Q: The target is small ribosomal subunit protein bS6 from Orientia tsutsugamushi: MRLYELVLIVRPELSSTEIDKLTDELTSIISNYEGKLVKHEYWGMRSLAYKINRNQRAHYIMLAISANNNILQKLKNKIKNNLEIIRSRFIKVKEISQTTSPILKNQSLEQTAIDVTS

The starting nanobody, numbered sequentially along its chain, is: EVQLVESGGGVVQPGGSLRLSCAASGFTSSKILFYWYRQAAGIERELIASIFKGSNAYYVDSVKGRFTISRDNSENTMYLQMNSLRAEDTGLYYCAAVHIRPVERSSPPPYYWGQGTLVTVSS

Co-folded model of the target and the binder:
């Protein structure tokens, strides 16, 4: 088992319920194969640096996990087959951050982007 | 309103055991990730264990095999069983929680923190 941060970039049209269902599917894979969910952070709706599939905004979700290669492959396959996930990134880490992620501490850019679109 | 209240801290000899409790109230969802953190004097809080319903518990290496996190859903209480305590385990122990479901589509959910309970492992 090694530690990873999985960042998911998800289409902006998904409801909270649909995001919840996606999260449940991924966490079920982790649990069923003796992995561990260490942290979960919803980073909010954020502006993309450039359009991805005509999206200028996306939901950002981070899962900090303990996983082996088998779990990673199952997660990658689930993600690959999900059309609502624009991008995913697994980052191998030596330790999971013990404090709230810096992006959650600094929310001003997200709030500004939301205000502009309303 | 979400509230977390820790209890069970105290003074114990090295090699001893303590059981911490975290009473949780005000949650509107079952999709909650619970944490135990500890803080030694002059050091930032450190995550030591986490638990999510239907998932295996996570422990940092320094406590793995000695500490056990568990949850009693009937009383909405989380526990930390601490065995084989060492002097370096001395500190203020916090429970924390976060909803893993967004409350609003664009807003991160807040983290909730208890006030802490002091554990002293006397030499």
């Amino acid at each position: 088992m090694r530690l990873y941060e999985l960042v998911l970039i998800v289409r902006p049209e998904l409801s909270s319920t649909e995001i919840d269902k996606l999260t449940d599917e991924l966490t079920s894979i982790i649990s069923n194969y003796e992995g561990k969910l260490v942290k979960h952070e919803y980073w909010g709706m954020r502006s993309l640096a450039y359009k991805i599939n005509r999206n200028q905004r996306a939901h950002y979700i981070m899962l900090a996990i303990s996983a082996n290669n088998n779990i990673l492959q199952k997660l990658k396959n689930k993600i690959k087959n999900n059309l609502e996930i624009i991008r995913s990134r697994f980052i191998k880490v030596k330790e999971i951050s013990q404090t709230t992620s810096p992006i959650l501490k600094n929310q001003s850019l997200e709030q500004t982007a939301i205000d502009v679109t309303s | 309103e979400v509230q977390l209240v820790e209890s069970g801290g105290g003074v114990v000899q090295p090699g001893g055991s303590l059981r911490l409790s975290c009473a949780a109230s005000g949650f509107t969802s079952s999709k909650i990730l619970f944490y135990w953190y500890r803080q030694a004097a002059g050091i930032e809080r450190e995550l030591i264990a986490s638990i999510f319903k239907g998932s295996n518990a996570y422990y940092v290496d320094s406590v793995k095999g000695r500490f056990t996190i568990s949850r009693d859903n009937s009383e909405n209480t989380m526990y930390l069983q601490m065995n084989s305590l060492r002097a370096e385990d001395t500190g203020l122990y916090y429970c924390a929680a976060v909803h893993i479901r967004p409350v609003e589509r664009s807003s991160p959910p807040p983290y909730y923190w208890g006030q802490g309970t002091l554990v002293t492992v006397s030499s």

A: Every structure, gain, loss and tie discussed here is a computational estimate, not a measurement.

Q: How would you tag the variant with R101S and R105Q in the binder's CDR3: better, worse or tie?

A: A predicted tie, so the starting design remains the reference, the best so far. S101 still touches target D20 and adds a hydrogen bond to it. Q105 keeps the backbone hydrogen bond to target Y42 and also bonds to L14 and H59. Neutral polar groups seem able to replace these arginines here, without net benefit.

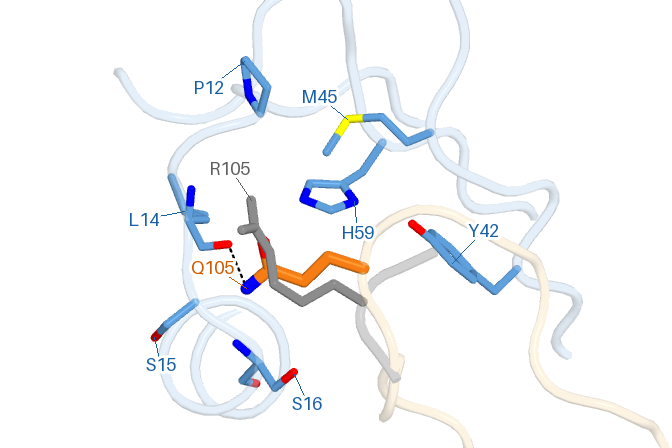
R105Q, with the old side chain gray, the new one orange and target residues, including L14, Y42 and H59, blue. The close-ups each come from a single predicted structure, whose polar contacts are dashed; the description keeps to bonds found in a majority of the models.

Q: If the S30N variant were made, would it lose grip on the target?

A: No, its modelled grip stays about the same. Neither serine nor asparagine makes a lasting target contact from this CDR1 position, which probably explains the tie. The reference stands.

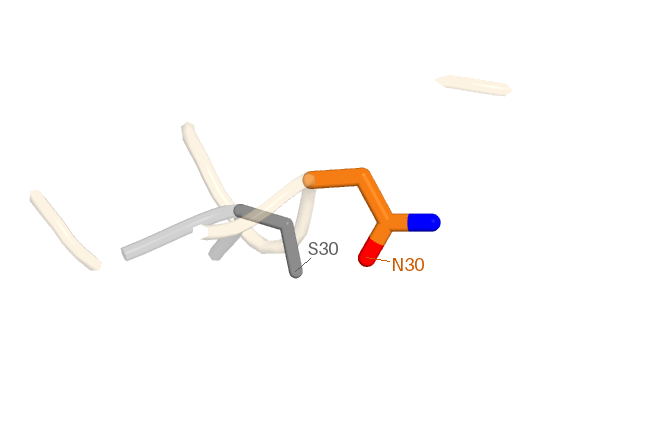
S30N, with no target residue near enough to draw.

Q: What do K31R in CDR1 and P102I in CDR3 together do to the strength of the complex?

A: Nothing notable is predicted, and the pair is not kept. R31 preserves lysine's salt bridge with target D24 and adds a hydrogen bond to T27. Like proline, I102 rests against target I19 and Y42, and its backbone now bonds to S16 and D20. The extra contacts bring no evident advantage.

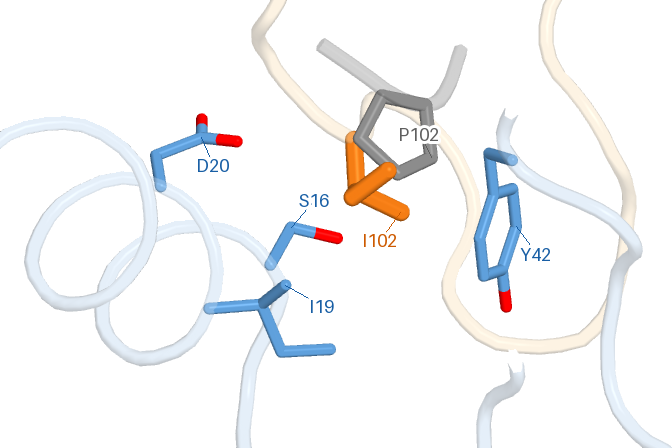
P102I beside target S16, I19, D20 and Y42.

Q: Is the variant with R105M and S106I in CDR3 a stronger binder than the reference, or a weaker one?

A: A weaker one, by prediction. In the reference, the backbone of R105 bonds to target Y42, while S106 grazes target Y42, G44 and M45. The variant cannot be placed reliably, so its contacts are unknown. This stretch may prefer polar side chains, but neither mutation can be blamed separately.

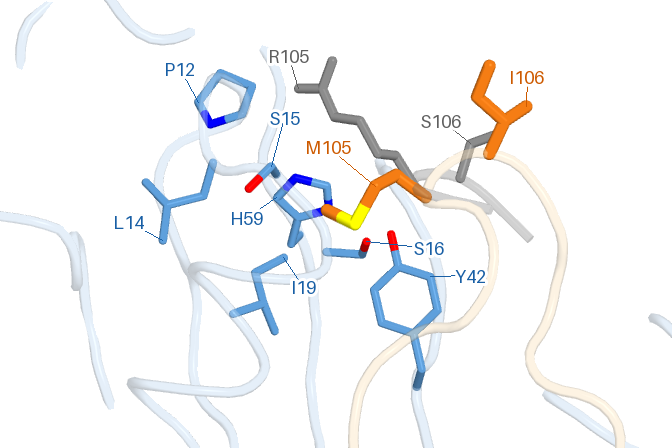
R105M and S106I near target L14, Y42 and H59.

Q: Where does the I100L variant, also in CDR3, land relative to the reference?

A: On par in the predictions, so isoleucine stays. Leucine still lies against target H40 and reaches T23, but the backbone hydrogen bond to H40 goes. The similar hydrophobic side chains appear to make an even trade.

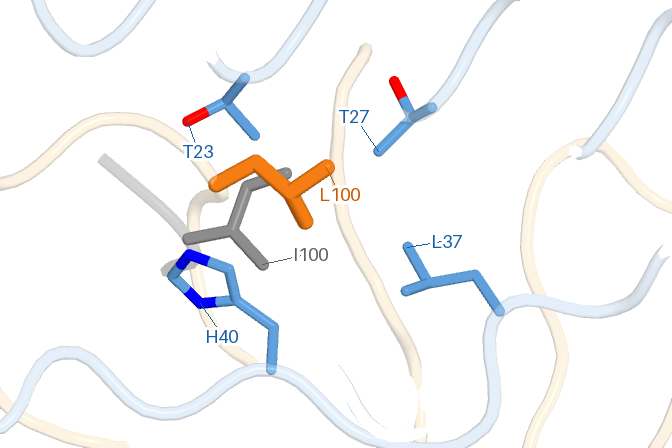
I100L among target T23, T27, L37 and H40.

Q: Does P102Y strengthen or weaken the complex?

A: It is expected to do neither, and is set aside. Tyrosine retains proline's contacts with target I19 and Y42, extends to S16 and H59, and bonds through its backbone to D20. There seems to be room for a ring, but little reward.

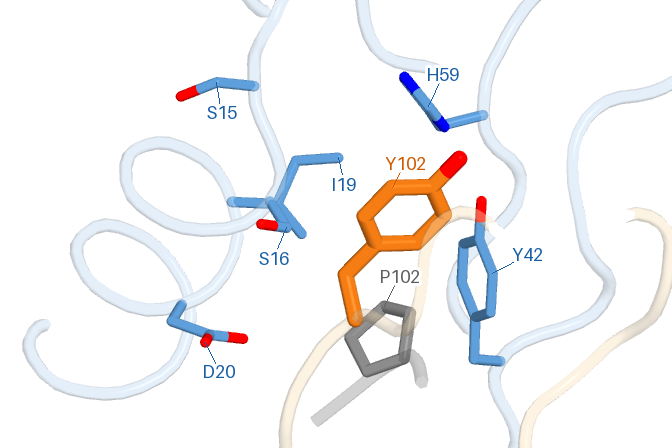
P102Y with target S16, I19, D20, Y42 and H59.

Q: Which tag fits P102I alone: better, worse or tie?

A: Better, by a large predicted margin, and it becomes the reference. The binder shifts, taking position 102 from target I19 and Y42 to L8, L22, T23 and L26, with a backbone hydrogen bond to T23. Binder I100 also gains contact with target L37.

Burying a branched hydrophobic side chain among leucines plausibly helps. Yet the same mutation only tied alongside K31R, where it did not reach those leucines, so the benefit seems to depend on the surrounding sequence and pose.

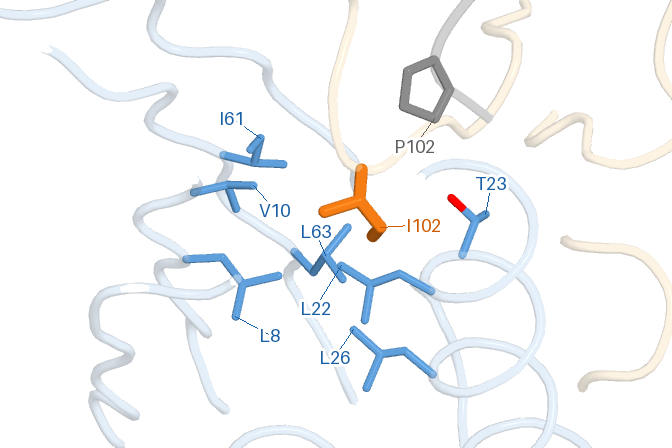
P102I, with the old binder laid onto the new pose, near target L8, L22, T23 and L26.

Q: Would a variant with S50W in CDR2 and Y112H in CDR3 lose grip?

A: Yes, its computed grip loosens sharply, and no dependable pose emerges. In the reference, S50 hydrogen-bonds to the backbone of target V38, whereas Y112 has no stable contact. Bulky tryptophan in place of a small hydroxyl is the likelier culprit, though the mutations are not tested separately.

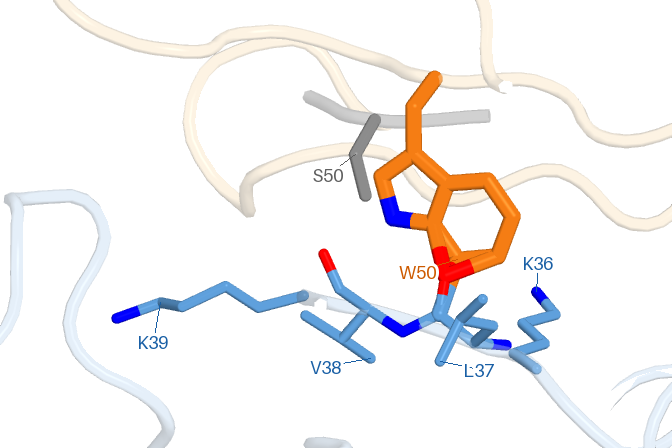
S50W beside target K36, L37, V38 and K39.

Q: What do I100N and Y112T do to the strength of the complex?

A: They are predicted to weaken it. I100 lies against L37 and H40 on a target strand; asparagine instead hydrogen-bonds to target D20 and H40. The binder moves, and its L33 also loses target L37. Position 112 still has no regular partner. The new polar bonds may not repay the lost hydrophobic packing.

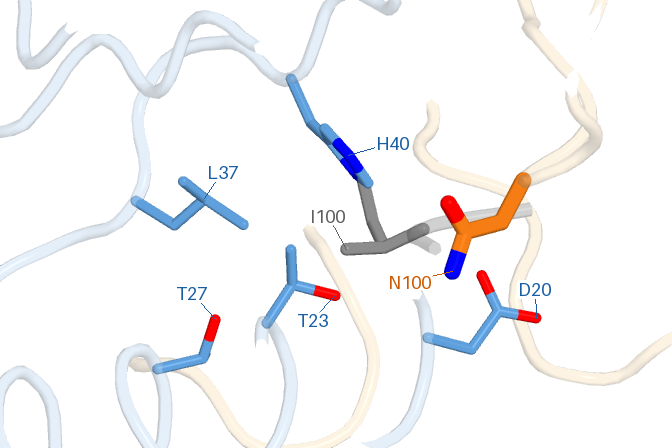
I100N with target D20, L37 and H40.

Q: Does pairing I100N with E104S, also in CDR3, give a stronger or a weaker binder?

A: A weaker one again, as modelled. N100 bonds to target H40 but gives up isoleucine's packing, and the pose shifts. Position 104 only brushes the target before and after. With I100N common to both weaker variants and leucine tolerated earlier, position 100 probably needs a hydrophobic side chain.

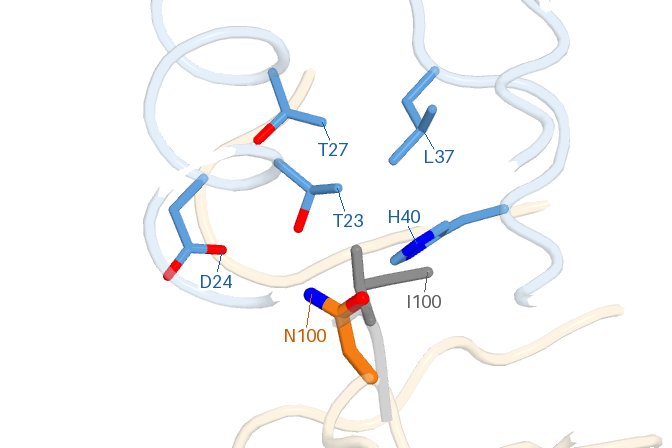
I100N with target T23, D24, T27, L37 and H40.

Q: Where does the V103S variant, in CDR3, land against the reference?

A: Above it in the predictions, so V103S joins P102I in the new reference. Valine touches target V10, I19 and H59. Serine sits against S16 on the target's helix and hydrogen-bonds to D20 through both backbone and side chain. A hydroxyl suits that carboxylate, which may explain the gain.

The pose changes too. Binder I102 now lies against target S16, I19 and Y42, and binder R101 takes over from K31 in the salt bridge with target D24.

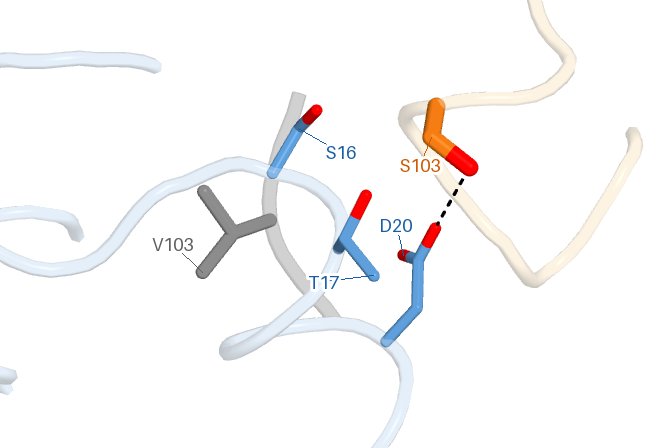
V103S, with the old binder laid onto the new pose, near target S16, T17 and D20.

Q: Does R101P strengthen or weaken the complex?

A: It weakens the modelled complex greatly. Proline still touches target D20 but cannot form arginine's salt bridge with D24. The binder shifts and its I100 loses target T27 and L37, although its K31 regains D24. Both the missing charge and proline's constrained backbone could contribute.

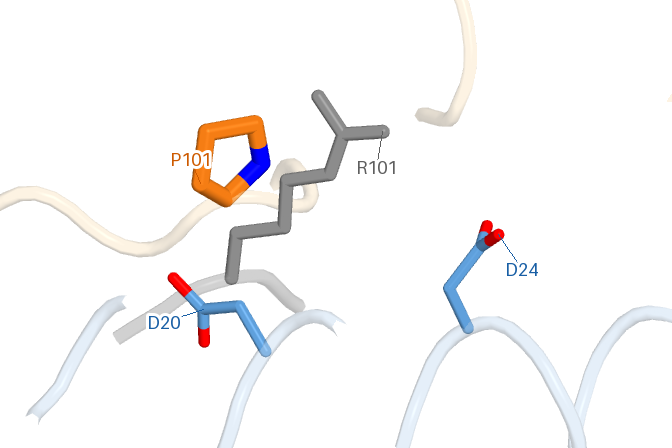
R101P beside target D20 and D24.

Q: Better, worse or tie for N56S in CDR2 together with I102H?

A: Worse, by prediction. N56 bonds to the backbone of target E34 and leans on K36, while the shorter serine merely skims K36. H102 keeps isoleucine's contacts with target S16, I19, D20 and Y42. The cost could come from the lost CDR2 contacts, the more polar histidine, or both.

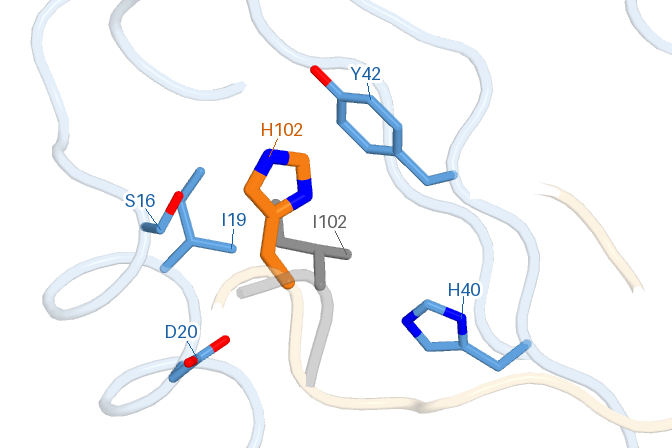
I102H among target S16, I19, D20, H40 and Y42.

Q: Would R101S on its own loosen the binder's grip?

A: Yes, it is expected to. Serine loses the salt bridge with target D24 and hardly reaches D20. The earlier tie with R101S and R105Q arose when R101 had no such bridge, suggesting that arginine matters once the pose pairs it with target D24.

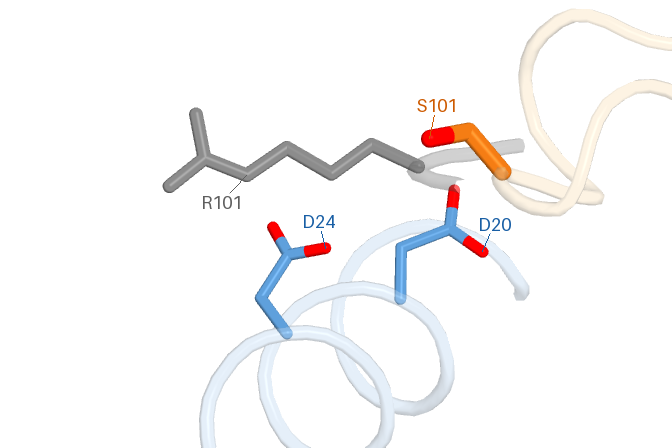
R101S beside target D20 and D24.

Q: What does combining I100L with R101P do to the complex?

A: It lowers the predicted strength, so the reference holds. L100 retains only its packing against target H40, losing T27, L37 and the backbone bond. P101 touches target D20 but lacks the bridge to D24, and the pose shifts. The drop is smaller than with R101P alone, which the contacts do not explain.

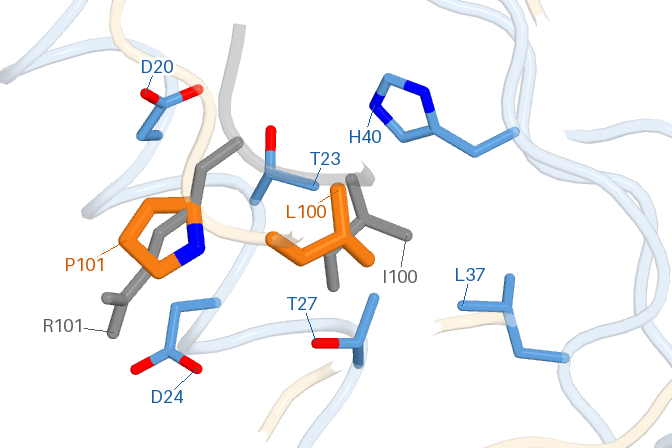
I100L and R101P near target D20, D24, L37 and H40.

Q: Is the variant with A57T in CDR2 and P109G in CDR3 a stronger or a weaker binder?

A: A stronger one in the predictions, and both mutations are kept. Their own contacts do not explain it: position 57 keeps its backbone bond to target K36, and position 109 has no persistent contact either way. Elsewhere, binder L47, N56 and Y58 gain hydrogen bonds to the backbones of target S97, L37 and I96, respectively. The effect may be indirect, and neither mutation can take sole credit.

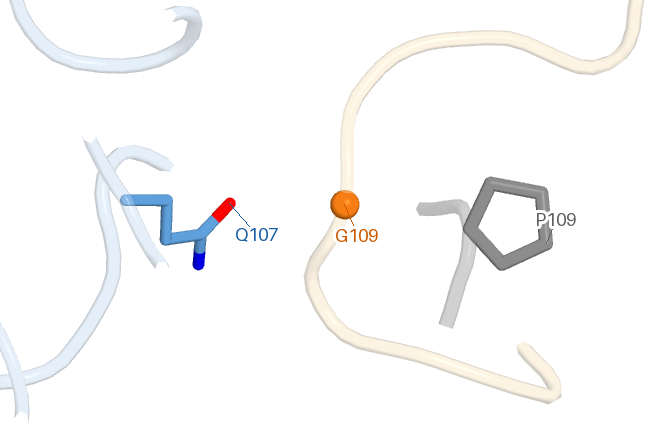
P109G, with the old binder laid onto the new pose, near target Q107.

Q: Which design comes out best overall?

A: The one carrying A57T, P102I, V103S and P109G, predicted to bind far better than the start, with a confidently modelled interface: EVQLVESGGGVVQPGGSLRLSCAASGFTSSKILFYWYRQAAGIERELIASIFKGSNTYYVDSVKGRFTISRDNSENTMYLQMNSLRAEDTGLYYCAAVHIRISERSSPGPYYWGQGTLVTVSS

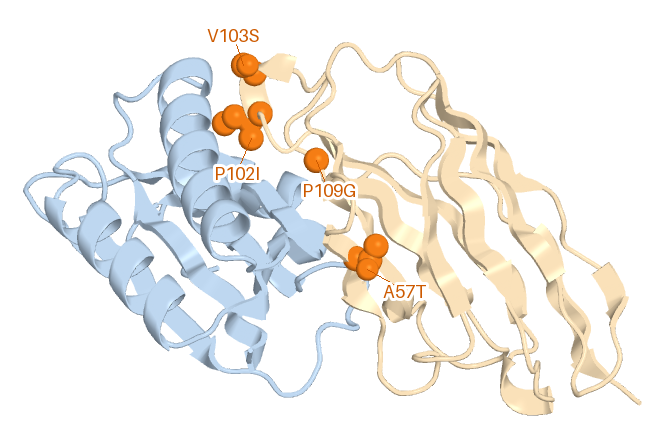
The whole final complex, with the target pale blue, the binder pale orange and the side chains that differ from the start as orange spheres.

Q: What does this target want from a binder?

A: The predictions favor a CDR3 that mixes hydrophobic and polar side chains. Position 100 should be hydrophobic, against target L37 and H40, and 101 an arginine facing target D24. Isoleucine is favored at 102, ending up against target I19 and Y42, and a small hydroxyl at 103 to bond with target D20.

Binder L33, Y35, S50, F52, N56 and Y58 cover the target strand from K36 to H40, while framework Y37, R45 and L47 meet the target loop from I96 to T99. Most of these go unvaried, so their ideal side chains are unknown.

The predictions argue against proline at 101, or serine there once the salt bridge forms. With less certainty, because the mutations come in pairs, they also discourage asparagine at 100, bulk at 50, hydrophobic replacements at both 105 and 106, and N56S combined with I102H.